The target is a bacterial sigma-70 family RNA polymerase sigma factor: MREEIRRMFSEYQTREKELKILKFRITNFKGIEPDDVIKSMCLSGHEGEKVQTSGPSDRTASAALNYRRVADKLDDDLFDGLLEEYQKKKEEMDFFRFGISCLSGKLPEIITDMVIEGMEWQELSEKYEVSHSMIGKYRKKALEELETIYSIREHSDTAFMLS

The starting binder is an 84-residue minibinder: QRRRYERFREAIRKFIFLIRLIVRVSRLLERLRPPLPSSSSSPITTALVPLVRNILEYLRTKAPDNAEIISFKIKYRERKEERR

This is the structural model for those sequences.
């Protein structure tokens, strides 16, 4: 639990970019073009092979319909997979930001600047007029409070019984 | 059945863990607050209940709201129908 929160502190900016990329892929999802699948099969096909003459138009139409069904299902599966990944990542990022808003004192402001805005410790030291040692103490205190907040989420079924 | 009993025992273990977590939060909150008069009610309960309530309310409101996901699904279906 504390290890995952530490990863969020170090990787927040990267994870935010990954979330934006996922959103772009979902919004501009093109999937597998049926014509591209058919072209790939034609290119990988054996050009020297004997062509069966009995009912070629029916077999060609049936093959095209089958490939379209396969491509359509693969598109749905790929899209659903992107949605699921996006939803999971977005929920985790949203809960992290909510957890920051629950921190005591001035920690929400400091941790937002440190982790979300990506301010370096010297910049933080100047803005808040504190030493790097104090910034380290604020970071440690925030991790402790976030660990508690995440533990409440992890045991939410038991926590609902208490409320 | 034994399965119901085992699930109940697991719920008890989670409850005990939550109580230990509450005590730990209370110690952290005491370090962050000025001392209260000795005659006042437990500051642990006063500080912890709002935090737990806020987190649970967030989880309740966030879990049923999938409007963005639904919008993505609708737009995906519209694009597929336009290709037909």
């Amino acid at each position: 639990m504390r290890e995952e929160i530490r990863r969020m502190f170090s990787e927040y900016q990267t994870r935010e970019k990954e979330l934006k990329i996922l959103k772009f892929r979902i919004t501009n999802f093109k999937g597998i073009e049926p014509d591209d699948v058919i072209k790939s099969m034609c290119l990988s096909g054996h050009e020297g092979e004997k062509v069966q003459t009995s009912g070629p138009s029916d077999r060609t139409a049936s093959a095209a319909l089958n490939y379209r069904r396969v491509a359509d299902k693969l598109d749905d599966d790929l899209f659903d997979g992107l949605l699921e990944e996006y939803q999971k990542k977005k929920e985790e990022m949203d809960f992290f930001r909510f957890g920051i808003s629950c921190l005591s004192g001035k920690l929400p402001e400091i941790i937002t600047d440190m982790v979300i805005e990506g301010m370096e410790w010297q910049e933080l030291s100047e803005k808040y007029e504190v030493s790097h040692s104090m910034i380290g103490k604020y970071r440690k205190k925030a991790l402790e409070e976030l660990e508690t907040i995440y533990s409440i989420r992890e045991h939410s079924d038991t926590a609902f019984m208490l409320s | 059945q034994r399965r119901r009993y085992e699930r109940f025992r697991e719920a008890i273990r989670k409850f005990i863990f939550l109580i230990r977590l509450i005590v730990r939060v209370s110690r952290l909150l005491e370090r962050l607050r000025p001392p209260l008069p000795s005659s006042s009610s437990s500051p642990i309960t006063t500080a912890l209940v709002p935090l737990v309530r806020n987190i649970l309310e967030y989880l309740r409101t966030k879990a049923p709201d999938n409007a963005e996901i639904i919008s993505f699904k609708i737009k995906y279906r519209e694009r597929k129908e336009e290709r037909r």

The site is mostly helical. The binder's second helix runs from a hydrophobic patch around target Phe95 and Phe98, past Leu83 and Tyr86, to an acidic stretch around Asp76. All structures and binding outcomes here are computed predictions, with no measured affinities behind them. Mutations are always in the binder, and the starting design serves as the first lead.

## L32F

Binder Leu32, in the first helix, has no steady target contact. What does L32F do?

Predicted binding is about the same, so the lead stays. The pose shifts, but the larger ring finds no partner either.

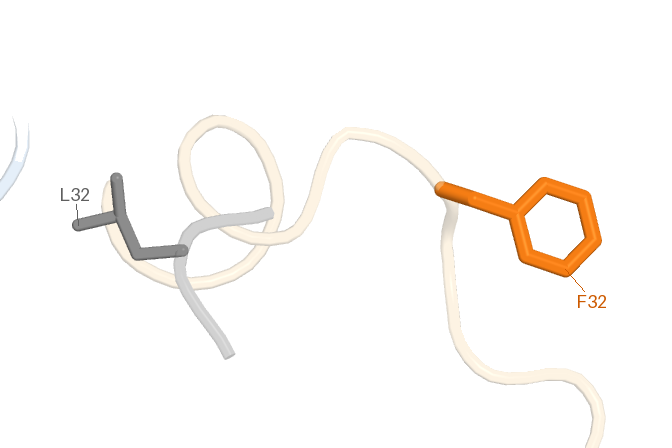
L32F, with the old binder laid onto the new pose, old side chain gray and new orange; target residues, blue in these close-ups, are too distant to appear. The close-ups each come from a single predicted structure, whose polar contacts are dashed; the discussion ignores those that don't recur across predictions.

## Q1S/F15Y/I55V

Binder Gln1 makes no lasting contact, Phe15 rests on target Leu162, and Ile55 packs against target Phe98, Ile149 and Ile152. How does Q1S/F15Y/I55V compare?

This mutant is predicted to bind more tightly and becomes the current lead. In a shifted pose, Val55 trades target Ile149 for Phe95, while Ser1 and Tyr15 hold no steady contacts. The smaller valine may fit the aromatic patch better, but no mutation is tested alone.

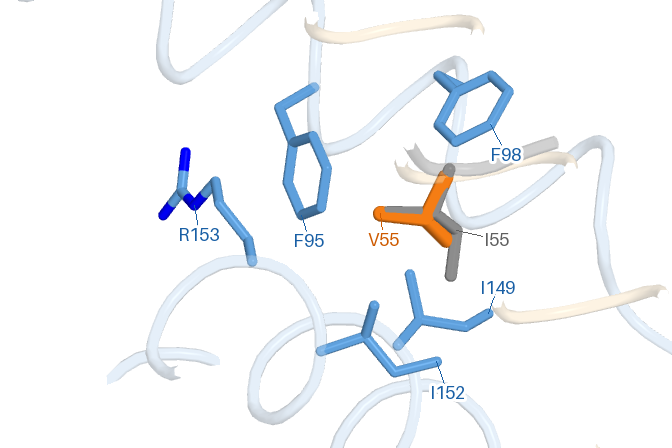
I55V beside target Phe95, Phe98, Ile149, Ile152 and Arg153.

## P37R/P43D

Binder Pro37, in a loop, and Pro43, in the second helix, are off the interface. Does P37R/P43D matter?

The modelled interaction hardly changes, and neither mutation is kept. The pose moves, yet both new charges remain unpaired with the target.

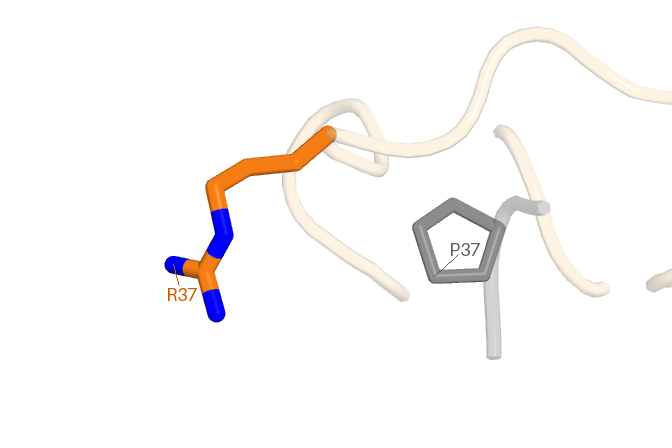
P37R, with the old binder laid onto the new pose and no target residue nearby.

## L59F/I69L/F72Y

Binder Leu59 touches target Arg153; Ile69 lies against target Leu83, Tyr86 and Gln87; and Phe72 against target Lys23, Ile26, Leu83 and Tyr86. What follows from L59F/I69L/F72Y?

Predicted binding is weaker, so the set is dropped. The pose shifts: Phe59 adds target Phe95 and Tyr72 adds target Thr27, but Leu69 loses target Leu83. Altered branching or the added hydroxyl may disturb close packing, though the effects cannot be separated.

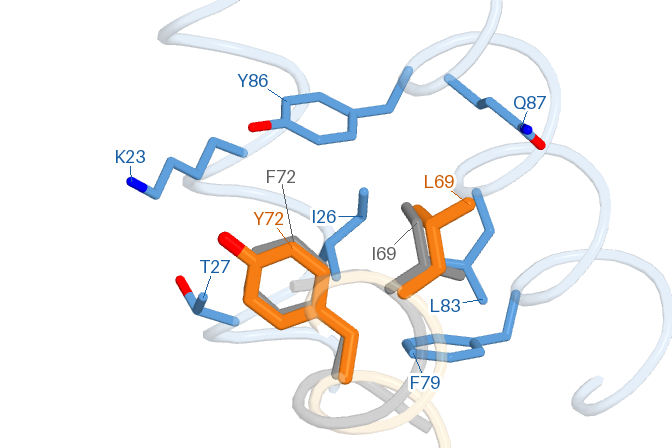
F72Y and I69L among target Lys23, Ile26, Thr27, Phe79, Leu83, Tyr86 and Gln87.

## P64K

Binder Pro64 sits in the second helix without steadily touching the target. What happens with P64K?

The modelled interaction gets stronger, making this the current lead. Lys64 has no partner either, but the pose changes: binder Asn54 hydrogen-bonds to the backbone of target Ser101, and binder Tyr58 meets target Asp94, while some other packing is lost. Proline lacks the backbone NH a helix uses, so replacing it may let this helix settle better.

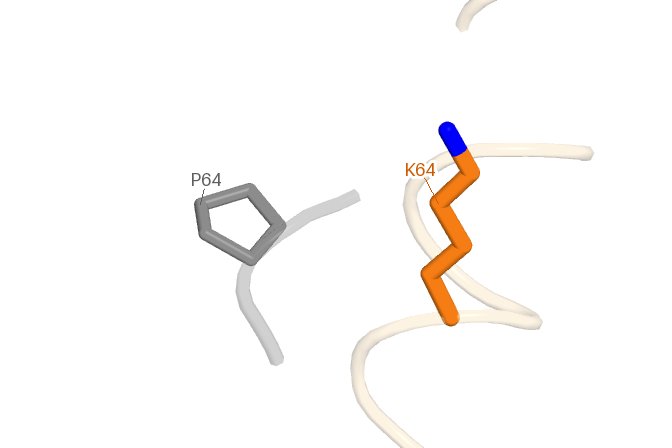
P64K, with the old binder laid onto the new pose and no target residue nearby.

## L21Q/K62R

Binder Leu21 packs against target Phe98 and Ile152, while Lys62 has no stable partner. How does L21Q/K62R fare?

It is a better predicted binder and takes over as the current lead. Gln21 gives up that packing, but Arg62 forms salt bridges with target Glu91 and Asp94. As the pose shifts, binder Arg4 and Arg7 also pair with target Asp80. Arginine's broad charged group plausibly suits the neighboring carboxylates, although Gln21 may contribute too.

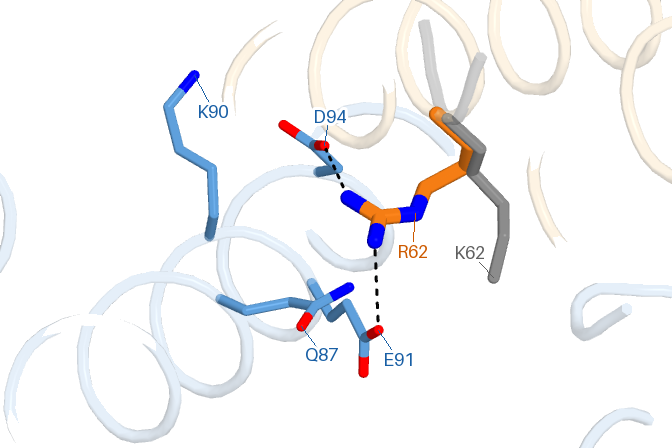
K62R beside target Gln87, Lys90, Glu91 and Asp94.

## L51F/K73R

Binder Leu51 only grazes target Cys102, and Lys73 leans on target Leu83. What is the effect of L51F/K73R?

Predicted binding is stronger, and both mutations enter the current lead. Phe51 packs against target Phe98 and Cys102, perhaps filling space that leucine leaves open. Arg73 keeps its packing and adds a salt bridge to target Asp80, while binder Arg3 pairs with target Asp77 and Asp80. Either mutation could be responsible.

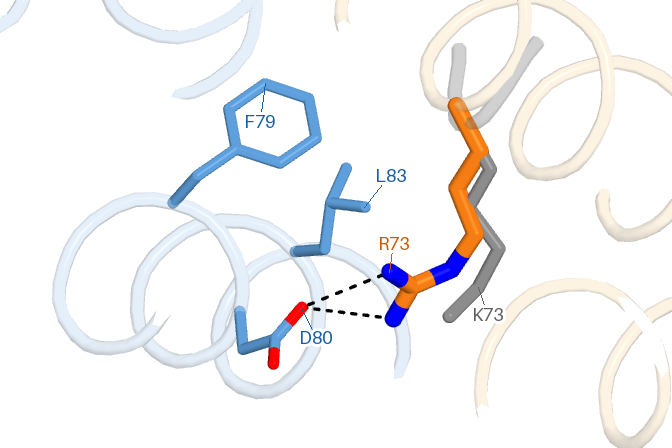
K73R beside target Phe79, Asp80 and Leu83.

## S41G

Binder Ser41 is a loop residue with no regular target contact. Does S41G make a difference?

Predicted binding stays level, and the lead is unchanged. Gly41 is equally uninvolved, although salt bridges elsewhere rearrange.

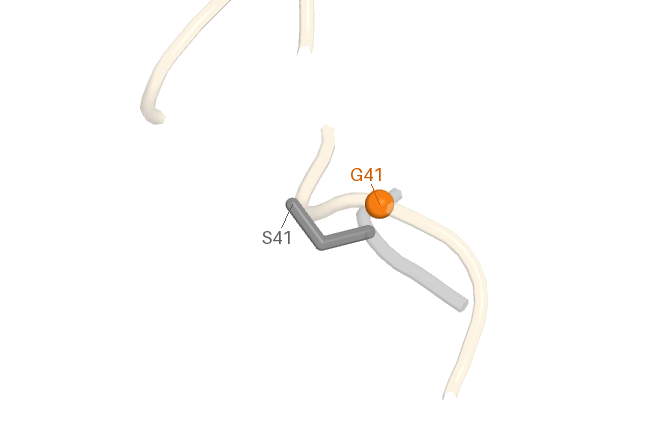
S41G, with no target residue nearby.

## L28E/V49I

Binder Leu28 and Val49, one in each helix, lie outside the interface. What about L28E/V49I?

The mutant is predicted to bind about as well and is not adopted. Neither replacement engages the target, which probably explains the tolerance.

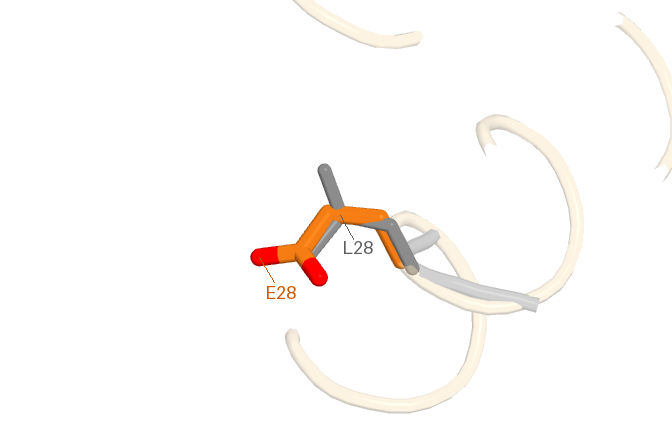
L28E, with no target residue nearby.

## T61A/R73K

Binder Thr61 rests on target Asp94, and Arg73 contacts target Asp80 and Leu83. Where does T61A/R73K land?

The modelled interaction is much the same, so the lead stands. Ala61 barely reaches its neighbor, and Lys73 retains only the packing. Binder Arg3 loses its salt bridges, but Arg4 picks up target Asp80, possibly compensating. This suggests that Phe51 mattered more than Arg73 in the earlier gain.

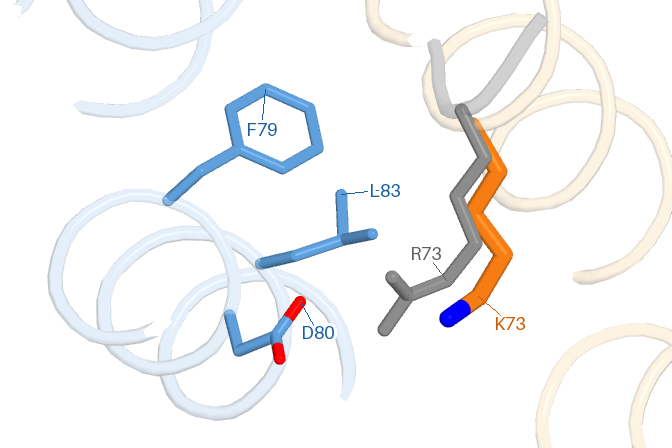
R73K beside target Phe79, Asp80 and Leu83.

## S41G/R60L

Neither binder Ser41 nor Arg60, in the second helix, holds a steady target contact. How does S41G/R60L perform?

It is predicted to bind more weakly and is set aside. Both positions remain off the interface, while binder Arg3 loses its salt bridges and Lys80 gains one. Since S41G alone is neutral, R60L is the likelier cause, but the contacts offer no clear explanation.

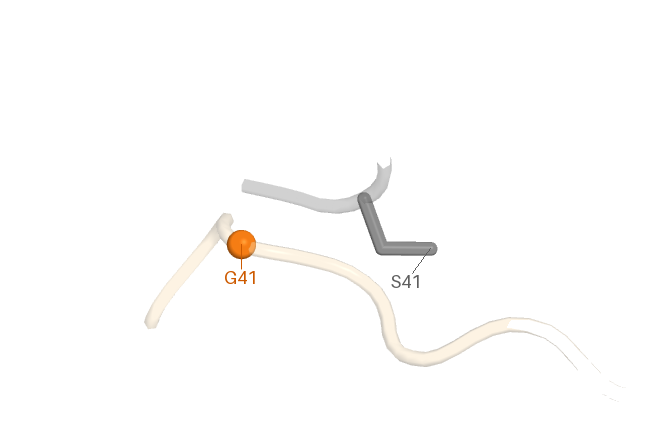
S41G, with the old binder laid onto the new pose and no target residue nearby.

## F17W/R62D

Binder Phe17 has no settled contact, whereas Arg62 pairs with target Glu91 and Asp94. What does F17W/R62D bring?

Predicted binding is far weaker, and the current lead remains. Trp17 finds no steady partner, while Asp62 loses both salt bridges and puts a negative charge near target Glu91. The pose shifts, and binder Arg3 and Arg4 also lose bridges. Charge reversal is the likely cause, though it is not tested alone.

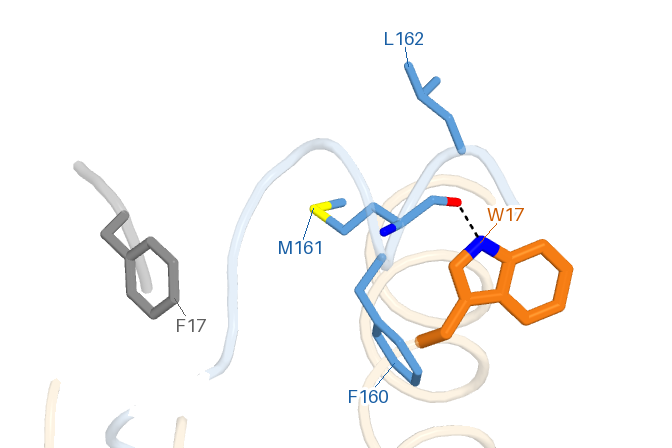
F17W near target Phe160, Met161 and Leu162, with the old binder laid onto the new pose.

## L48A/T61A

Binder Leu48 is clear of the target, and Thr61 touches target Asp94. What comes of L48A/T61A?

Predicted binding changes little, and neither alanine is retained. Ala48 makes no contact and Ala61 only a faint one, so the threonine's packing appears dispensable.

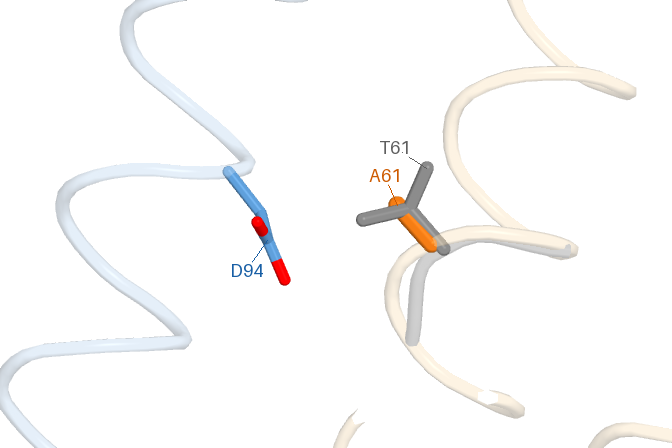
T61A beside target Asp94.

## S39T/R83K

Binder loop residue Ser39 has no target partner. Arg83 hydrogen-bonds to the backbone of target Lys30 and pairs with target Glu33. Does S39T/R83K change anything?

The mutant is a comparable predicted binder, leaving the lead in place. Thr39 stays uninvolved, and Lys83 merely brushes target Lys30. The lost bonds lie at the interface's edge, where water may readily replace them.

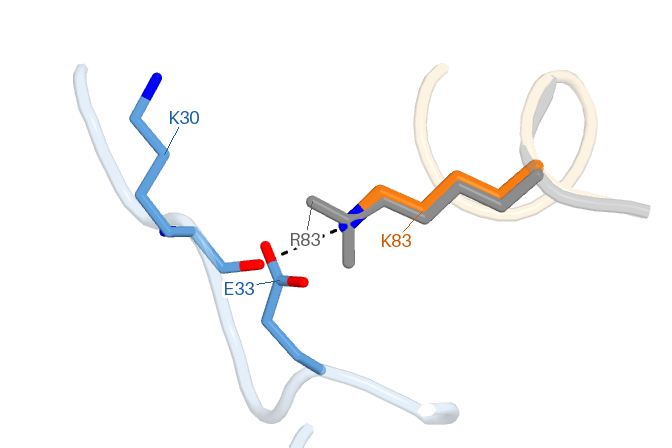
R83K beside target Lys30 and Glu33.

## V23A

Binder Val23, in the first helix, has no lasting target contact. How does V23A do?

The modelled interaction holds steady, and valine stays. Alanine is also off the interface, so little is presumably at stake.

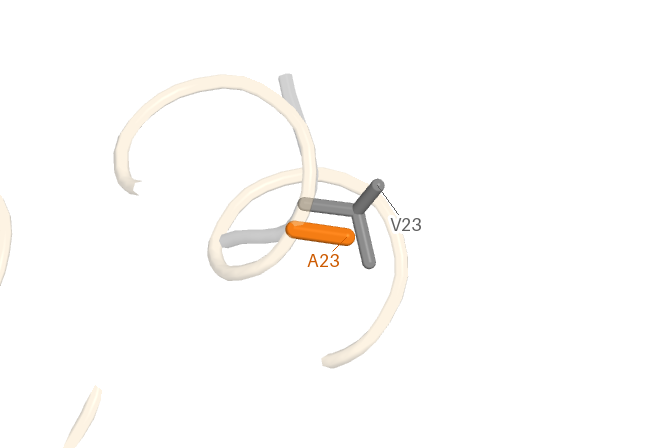
V23A, with no target residue nearby.

## E78R

Binder Glu78, in the second helix, lacks a target partner. What does the charge reversal E78R do?

Predicted binding is essentially unchanged, so it is not carried forward. Arg78 is unpaired too, suggesting that positive charge needs a nearby target acid to help.

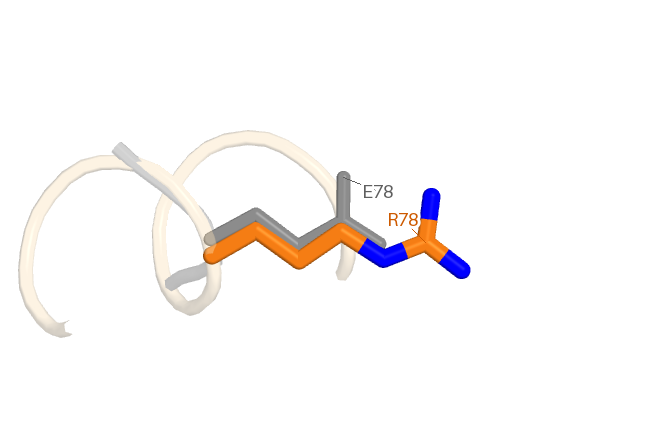
E78R, with no target residue nearby.

## R4K/Y76V

Binder Arg4 pairs with target Asp76. Binder Tyr76 packs against target Phe29, Asp76 and Phe79, and hydrogen-bonds to that aspartate's backbone and side chain. How does R4K/Y76V compare?

It is a poorer predicted binder and is discarded. Lys4 preserves the salt bridge, but Val76 touches only target Phe79, and binder Arg3 loses its bridges. Removing tyrosine's ring and hydroxyl probably explains the decline, although the mutations come together.

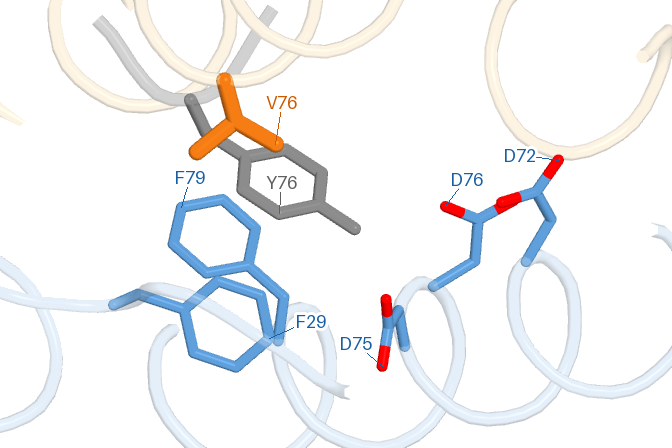
Y76V among target Phe29, Asp72, Asp75, Asp76 and Phe79.

## F17Y/R83T

Binder Phe17 lacks a steady contact, while Arg83 bonds to target Lys30 and Glu33. What results from F17Y/R83T?

Predicted binding is similar, and the current lead is kept. Tyr17 reaches target Ser163, while Thr83 loses both partners, again suggesting that this edge contributes little.

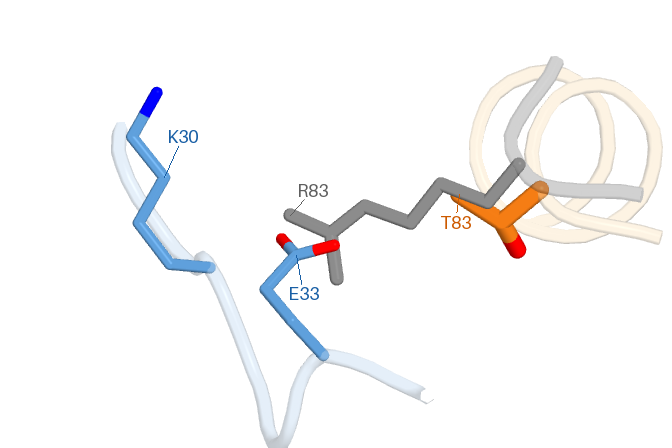
R83T near target Lys30 and Glu33.

## The design and its target

The best design carries Q1S/F15Y/L21Q/L51F/I55V/K62R/P64K/K73R and is predicted to bind far more tightly than the start, with a confidently modelled interface: SRRRYERFREAIRKYIFLIRQIVRVSRLLERLRPPLPSSSSSPITTALVPFVRNVLEYLRTRAKDNAEIISFRIKYRERKEERR

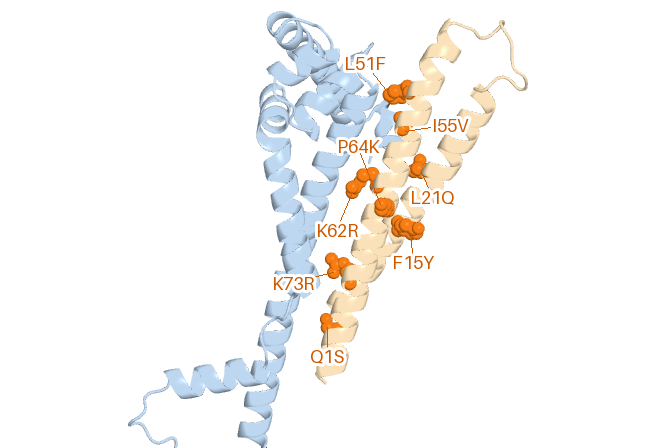
The final complex, target pale blue and binder pale orange, with side chains that differ from the start as orange spheres.

The predictions favor a long helix that matches the target's alternating hydrophobic and acidic patches. Binder Phe51, Val55 and Tyr58 cover the region around target Phe98, and binder Ile69 and Phe72 cover target Leu83. Binder Tyr76 supplies both an aromatic ring for target Phe29 and Phe79 and a hydroxyl for target Asp76.

They also favor arginine at binder position 62, facing target Glu91 and Asp94, and lysine over proline at 64. Basic residues at binder positions 3, 4, 7, 73 and 80 meet the target's acids from Asp72 to Asp80, though individual pairings seem interchangeable. Binder positions 61 and 83 and the tested loop sites are forgiving.

Judging from combined mutants, the changes to avoid are an acid at binder position 62, a small side chain at 76, leucine at 60, and the joint reshaping of 59, 69 and 72.